# Fitting a minibinder to an HD Cas3-type domain

How can a small protein cover exposed hydrophobic side chains while accommodating the charged arginines around them? That is the problem at this largely helical site on an HD Cas3-type domain-containing protein from Streptomycetaceae.

Target sequence: MGLDQHLRETEEEARALTAVLPGPRGAQQEAVAVAARLHDLGKCHGVFQAKLRDGGGDPPEGLLAKSRAPWNNGVSARPHFRHELVSALLLLDGDHWHRPGLDPSLVTYLVATHHGQVRVSVRPEPGEEAGTLLGVREGDRTPSVAVSSGEHFPARRLSPAAPFRPDGRWPALVAALLADPALGPFRLAHLECLVRTADWRSSARHDGPV

Starting 76-residue minibinder: MLTEEELEVLRRLYDNNKWDKPDSELTEEERRVLSKFWSFIYNISRKLAKSDLPKELVKEIDDEFDEMVDRLNRRR

Computed backbone of the complex, before any changes:
Amino acid sequence: MGLDQHLRETEEEARALTAVLPGPRGAQQEAVAVAARLHDLGKCHGVFQAKLRDGGGDPPEGLLAKSRAPWNNGVSARPHFRHELVSALLLLDGDHWHRPGLDPSLVTYLVATHHGQVRVSVRPEPGEEAGTLLGVREGDRTPSVAVSSGEHFPARRLSPAAPFRPDGRWPALVAALLADPALGPFRLAHLECLVRTADWRSSARHDGPV
Amino acid sequence: MLTEEELEVLRRLYDNNKWDKPDSELTEEERRVLSKFWSFIYNISRKLAKSDLPKELVKEIDDEFDEMVDRLNRRR
Repeated sequence: MGLDQHLRETEEEARALTAVLPGPRGAQQEAVAVAARLHDLGKCHGVFQAKLRDGGGDPPEGLLAKSRAPWNNGVSARPHFRHELVSALLLLDGDHWHRPGLDPSLVTYLVATHHGQVRVSVRPEPGEEAGTLLGVREGDRTPSVAVSSGEHFPARRLSPAAPFRPDGRWPALVAALLADPALGPFRLAHLECLVRTADWRSSARHDGPV
Repeated sequence: MLTEEELEVLRRLYDNNKWDKPDSELTEEERRVLSKFWSFIYNISRKLAKSDLPKELVKEIDDEFDEMVDRLNRRR
């Protein structure tokens, strides 16, 4: 399944969820939907694409189909690679995707946390090399990514250490969301739950032969 | 479901600015209670992922969140 189709379907599920729930409204509802729409941007990273290409065939999303996709890609294993960390890095690195009435910090938080593996304290796994954070190396490059909602994420050179160090943007972003009287820890957990649920529901549309 | 004692642990974590701290700065009890909380959140996602979103399930989930918040505010 193509990346853009998955992102569109996840947004659809997120909007269906928030349409029937009385809690998240306005900016929170929109943040969940946009987080769902952008949650898997980090799958553009070559480490993740190499795993997909092991199954063969041309991917339908076009952005990842470099036309050079033989079965043997040779990408070295990074066992701790978290694509949601890459997604968060892409969102932190620019404001072109921001919109009036949208909380970009909340969207970035929800994108990063929706698998429950990237949370408030982000640290390398034991045994990771210096300059690597959850499988993302300093200087890793991502290709440009266009999503059908109209955003274009340019090619980037990734620097995960700066925003995720103890005095970086990520801990400050988390602290601000926890202190926001409209949010706090329980509302944040609820919104994370909804993005995760939307991701699971959209994935389930394609779960099996029949 | 979290017990009243466990909800008090969560409240103290938040009040003491420990919600966003690494496990090395938490006690074993604090880590256990947080793990139980995130398991509760995870199970809500499982319930919502399995259904056509009937009004009864949606209301049940919202009521669980509201009750948990109310219990944290009422612990005495």

All structures and outcomes here are computed predictions about the interface, not measurements. Each design mutates the binder and is compared with the baseline, the best design so far.

## Design 1

Is there any binding benefit from S24L, F37T and A49P? None: they are a large predicted liability.

The complex cannot be modelled reliably, so the new contacts are unknown. Binder Ala49 lay against target Trp200, and proline may distort its helix. Threonine also removes the ring that met target Phe186 and Ala189.

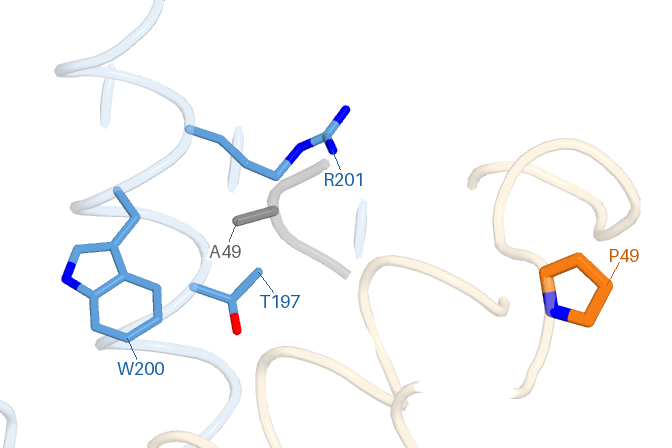
A49P, overlaid on the earlier pose, with the old side chain gray, the new one orange, and target Thr197, Trp200 and Arg201 blue. The close-ups each come from a single predicted structure, whose polar contacts are dashed; the text goes by what most predictions agree on, which may be fewer bonds.

## Design 2

What is the likely effect of S45Q, D52K and F65Y? Likely a large loss in binding.

No dependable pose emerges. Binder Ser45, on helix 2, hydrogen-bonded to target Thr197 and the Cys193 backbone. Glutamine may be too long there, although its effect is not isolated.

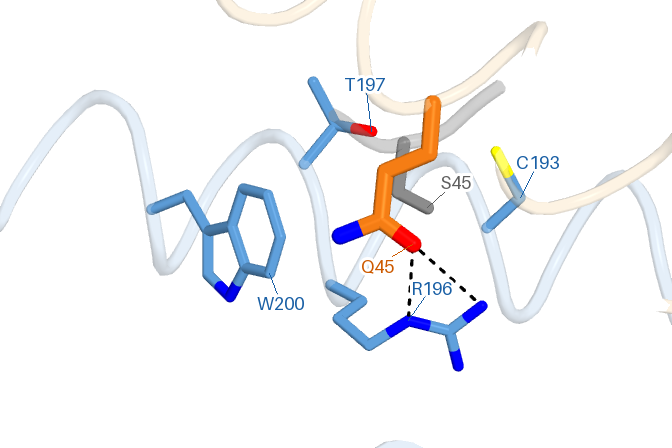
S45Q with target Cys193, Arg196, Thr197 and Trp200.

## Design 3

Would you expect Y14W, V58I and D62F to loosen the binder's hold? No, they are predicted to tighten it.

On binder helix 3, Asp62 touched target Pro22, whereas Phe62 reaches target Leu21, His190, Cys193 and Leu194, a mostly nonpolar patch that plausibly prefers a ring to a charge. On helix 1, Trp14 keeps tyrosine's hydrogen bond to the target's Leu178 backbone and adds Gly184 and Phe186 contacts. Binder Ile58 makes only glancing contact. All three mutations enter the baseline.

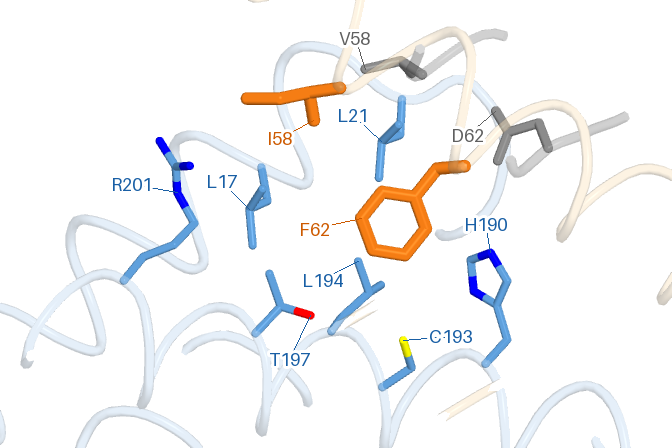
D62F and V58I with target Leu17, Leu21, His190, Cys193 and Leu194.

## Design 4

Do W38D, K59Y and V69Q make a stronger or weaker candidate for binding? Weaker, by prediction.

Binder Trp38 lay against target Arg119, Ala189 and Glu192; aspartate offers only a salt bridge to Arg119. Binder Tyr59 and Gln69 gain hydrogen bonds to the target backbone, but these may not repay the lost aromatic packing.

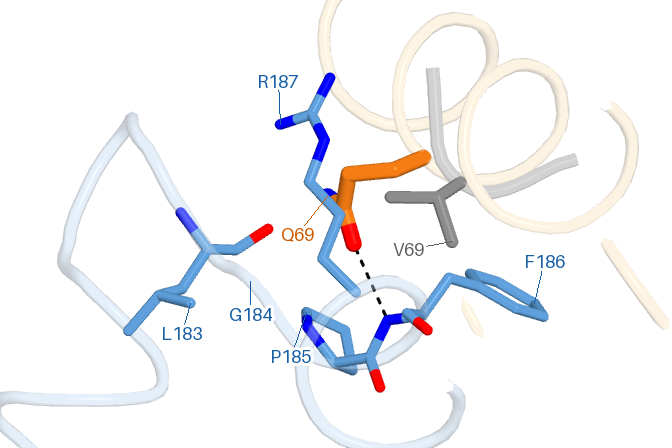
V69Q, with the old binder overlaid on the new pose, beside target Gly184, Phe186 and Arg187.

## Design 5

Does binding benefit from L10Y, A49L and L72A? No, the predicted cost is large.

Binder positions 10 and 72 still meet target Phe186, and position 49 still meets Trp200, so these contacts explain little. Binder Trp14 loses its hydrogen bond and its Phe186 contact, suggesting that resizing side chains around that ring disturbs the fit.

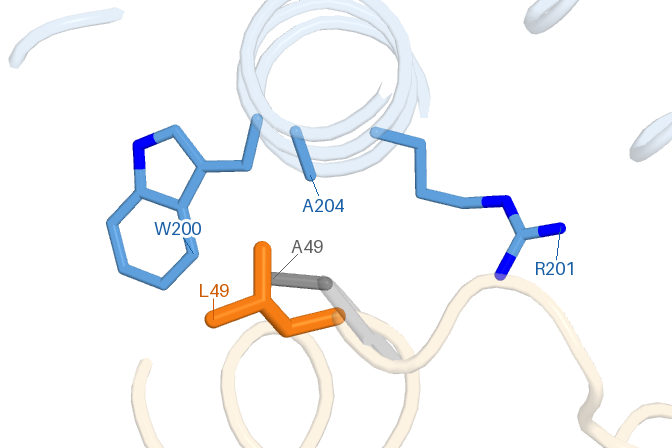
A49L with target Trp200, Arg201 and Ala204.

## Design 6

What are F37Y, I58M and F65Q likely to do? They bring a predicted gain in binding.

Binder Met58 settles against target Leu17, which isoleucine only grazed, perhaps because a flexible, unbranched chain reaches farther. Binder Tyr37 keeps the ring contacts with target Phe186 and Ala189, while Gln65 largely withdraws from target His190 and Cys193. No single mutation can take the credit, and all three join the baseline.

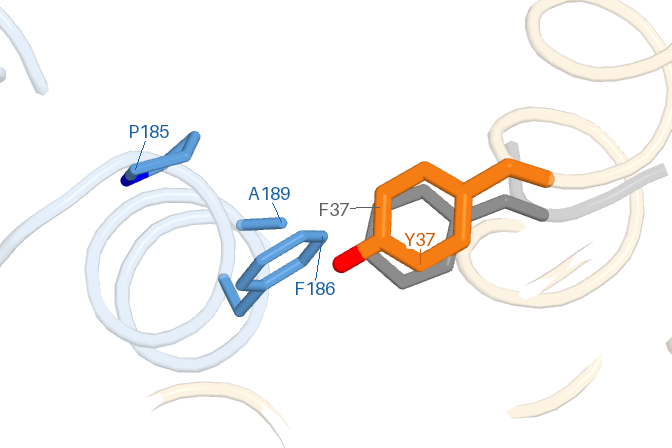
F37Y with target Pro185, Phe186 and Ala189.

## Design 7

Would I41A, L57T and K59R loosen the hold? Yes, the modelled hold loosens greatly.

Binder Ile41, on helix 2, covered target Ala189; alanine merely brushes Cys193 and Arg196, possibly leaving a cavity. Binder position 57 makes no lasting contact either way, and Arg59 leans on target Pro22.

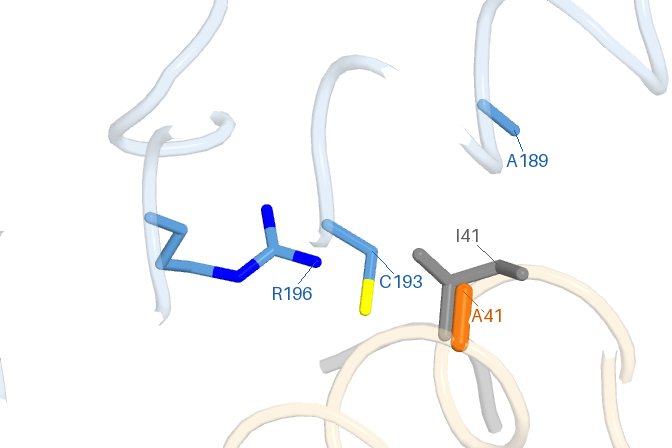
I41A with target Ala189, Cys193 and Arg196.

## Design 8

Is a design with Y37F, I41A and N73V a stronger or weaker candidate? Much weaker, the prediction suggests.

Binder Phe37 keeps tyrosine's partners, but Ala41 again loses target Ala189. Valine also cannot make the side-chain hydrogen bond from binder Asn73 to the target's Leu183 backbone. Either loss could matter.

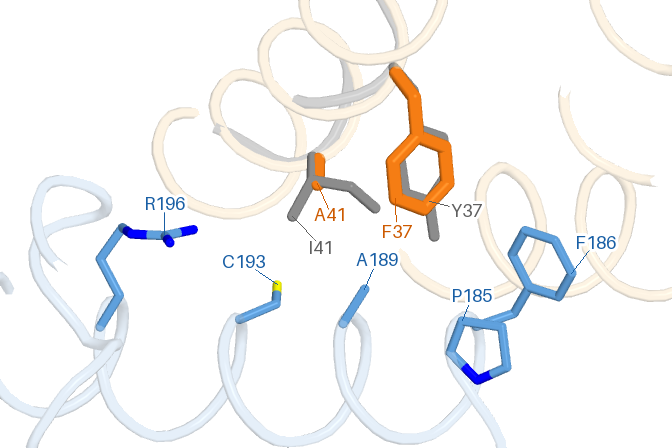
Y37F and I41A with target Phe186, Ala189, Cys193 and Arg196.

## Design 9

Any binding benefit from K55E, K59R and N73V? None: the computed penalty is large.

Both binder lysines only skimmed target Val20. Glu55 now rests against it, and Arg59 hydrogen-bonds to its backbone. However, the binder loses Asn73's hydrogen bond and Asp66's salt bridge to target Arg187, which may outweigh those additions.

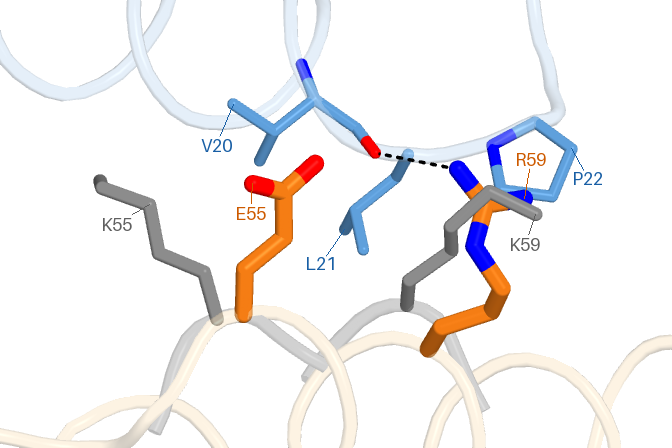
K59R and K55E with target Val20, Leu21 and Pro22.

## Design 10

What is the likely effect of S35A, K55E and D66T? A predicted loss in binding.

Binder Asp66, on helix 3, paired with target Arg25 and Arg187. Neutral threonine gives up both salt bridges and only grazes His190, a plausible cause. Binder position 35 has no stable target contact, and Glu55 again meets target Val20.

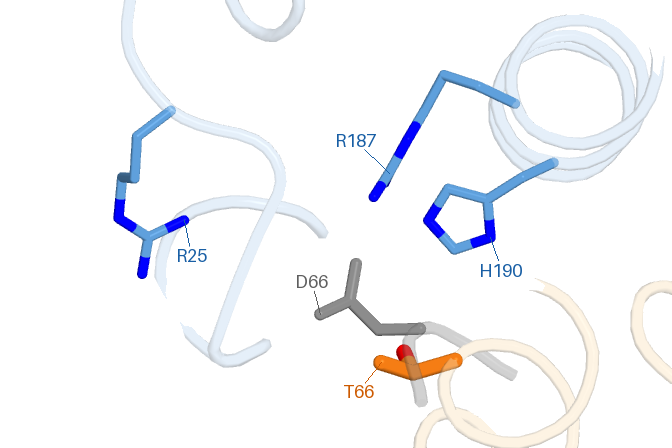
D66T with target Arg25, Arg187 and His190.

## Design 11

Would you expect K55E, K59R and D66T to loosen the hold? Yes, it is predicted to loosen.

Binder Glu55 and Arg59 engage target Val20, but Thr66 again forfeits the salt bridges. Design 9, with N73V in place of D66T, fares worse, suggesting that binder Asn73 is the costlier residue to lose in this setting.

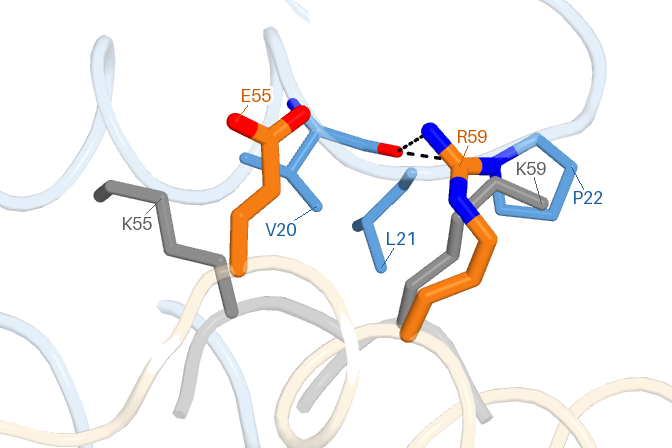
K59R and K55E beside target Val20, Leu21 and Pro22.

## Design 12

Would W38N, S45Y and L72E give a stronger or weaker candidate? A far weaker one, as modelled.

The binder's placement is uncertain. Tyrosine may overcrowd the space that binder Ser45 occupied, asparagine removes the ring beside target Arg119 and Ala189, and glutamate puts charge where leucine met target Phe186.

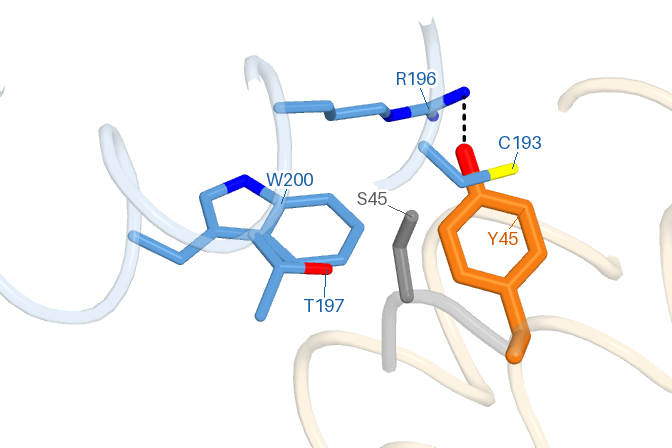
S45Y with target Cys193, Arg196, Thr197 and Trp200.

## Design 13

Do S45D, F62Y and D70S offer any binding benefit? No, they are a major predicted liability.

Binder Asp45 gains a salt bridge to target Arg196 but loses serine's hydrogen bonds. Binder Tyr62 loses target Leu194, and Ser70 drops aspartate's bridges to target Arg25 and Arg187. The new charge pair apparently cannot compensate.

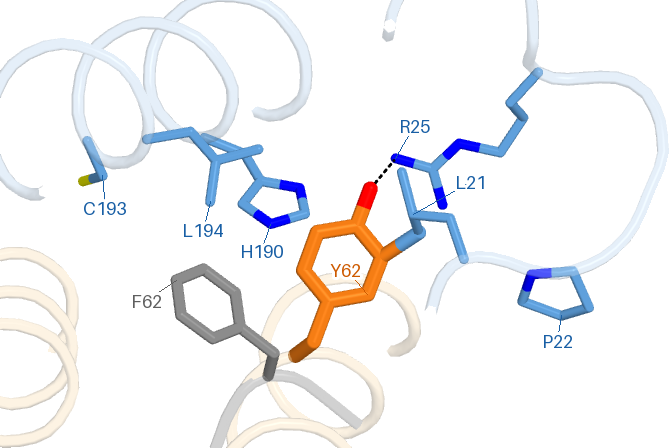
F62Y with target Leu21, His190, Cys193 and Leu194.

## Design 14

How are K59A, D63R and V69R likely to affect binding? A steep loss is expected.

Binder Val69 sat against target Phe186 and Arg187. Arginine there hydrogen-bonds to target His190 but brings positive charge beside Arg187, which loses its bridge to binder Asp70. Repulsion is a reasonable explanation, since binder positions 59 and 63 had only marginal contacts.

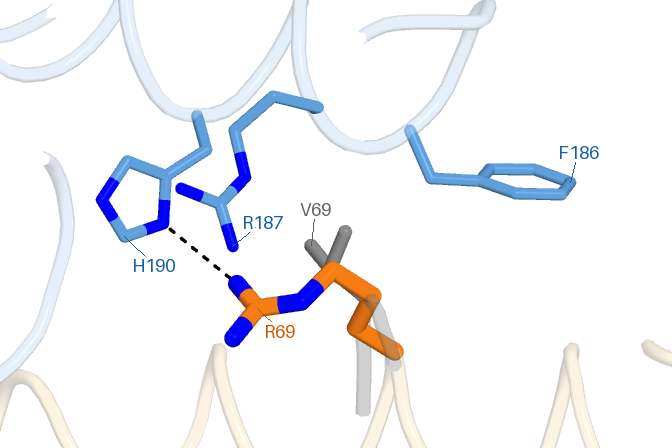
V69R with target Phe186, Arg187 and His190.

## Design 15

Should S45Y, K59V and N73W loosen the hold? Yes, severely, according to the prediction.

No trustworthy complex is found. The hydrogen-bonding binder residues Ser45 and Asn73 both become bulky rings. Every design with glutamine or tyrosine at position 45 lacks a reliable pose, suggesting that space there is tight.

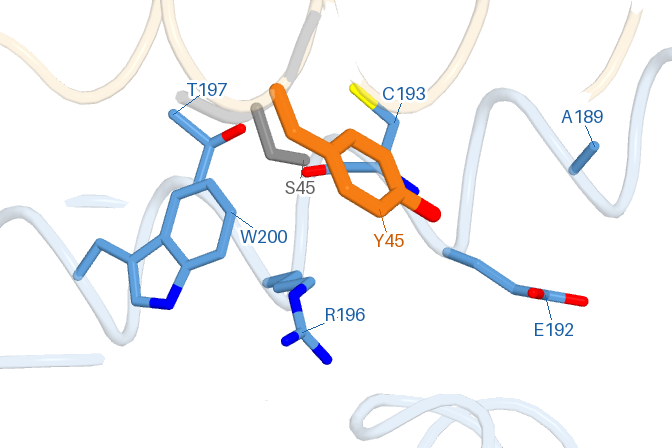
S45Y with target Cys193, Arg196, Thr197 and Trp200.

## Design 16

Do L10M, D66Q and D70S make a stronger or weaker candidate? Much weaker, in the computed comparison.

Both binder aspartates lose their bridges to target Arg25 and Arg187, and a hydrogen bond from Gln66 to target His190 seems a poor substitute. Binder Met10 also retains little of leucine's contact with target Phe186.

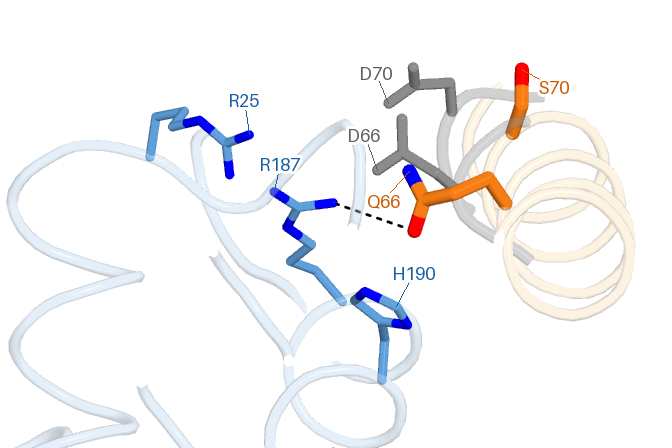
D66Q and D70S with target Arg25, Arg187 and His190.

## What this target wants from a binder

Design 6 is the best overall, with better predicted binding than the start. It carries Y14W, F37Y, V58M, D62F and F65Q.

Final sequence: MLTEEELEVLRRLWDNNKWDKPDSELTEEERRVLSKYWSFIYNISRKLAKSDLPKELMKEIFDEQDEMVDRLNRRR

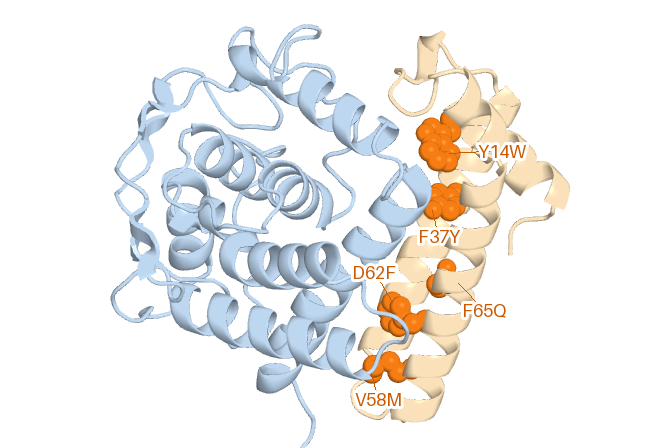
The final complex, with the target pale blue, the binder pale orange, and side chains that differ from the start as orange spheres.

Because the mutations come in groups, preferences at single positions are inferences. The predictions favor surrounding target Phe186 and Ala189 with hydrophobic and aromatic side chains: binder Leu10, Trp14, Trp19, Tyr37, Trp38, Ile41, Val69 and Leu72. They also favor flexible Met58 and aromatic Phe62 on the binder, facing the target's leucines.

Among the binder's polar residues, they favor a small hydrogen-bonding serine at 45, asparagine at 73 to reach the target backbone, and aspartates at 66 and 70 opposite target Arg25 and Arg187.

They argue against bulk or charge at binder position 45, proline at 49, smaller side chains at 38 or 41, positive charge at 69, and removing the polar groups at 66, 70 or 73.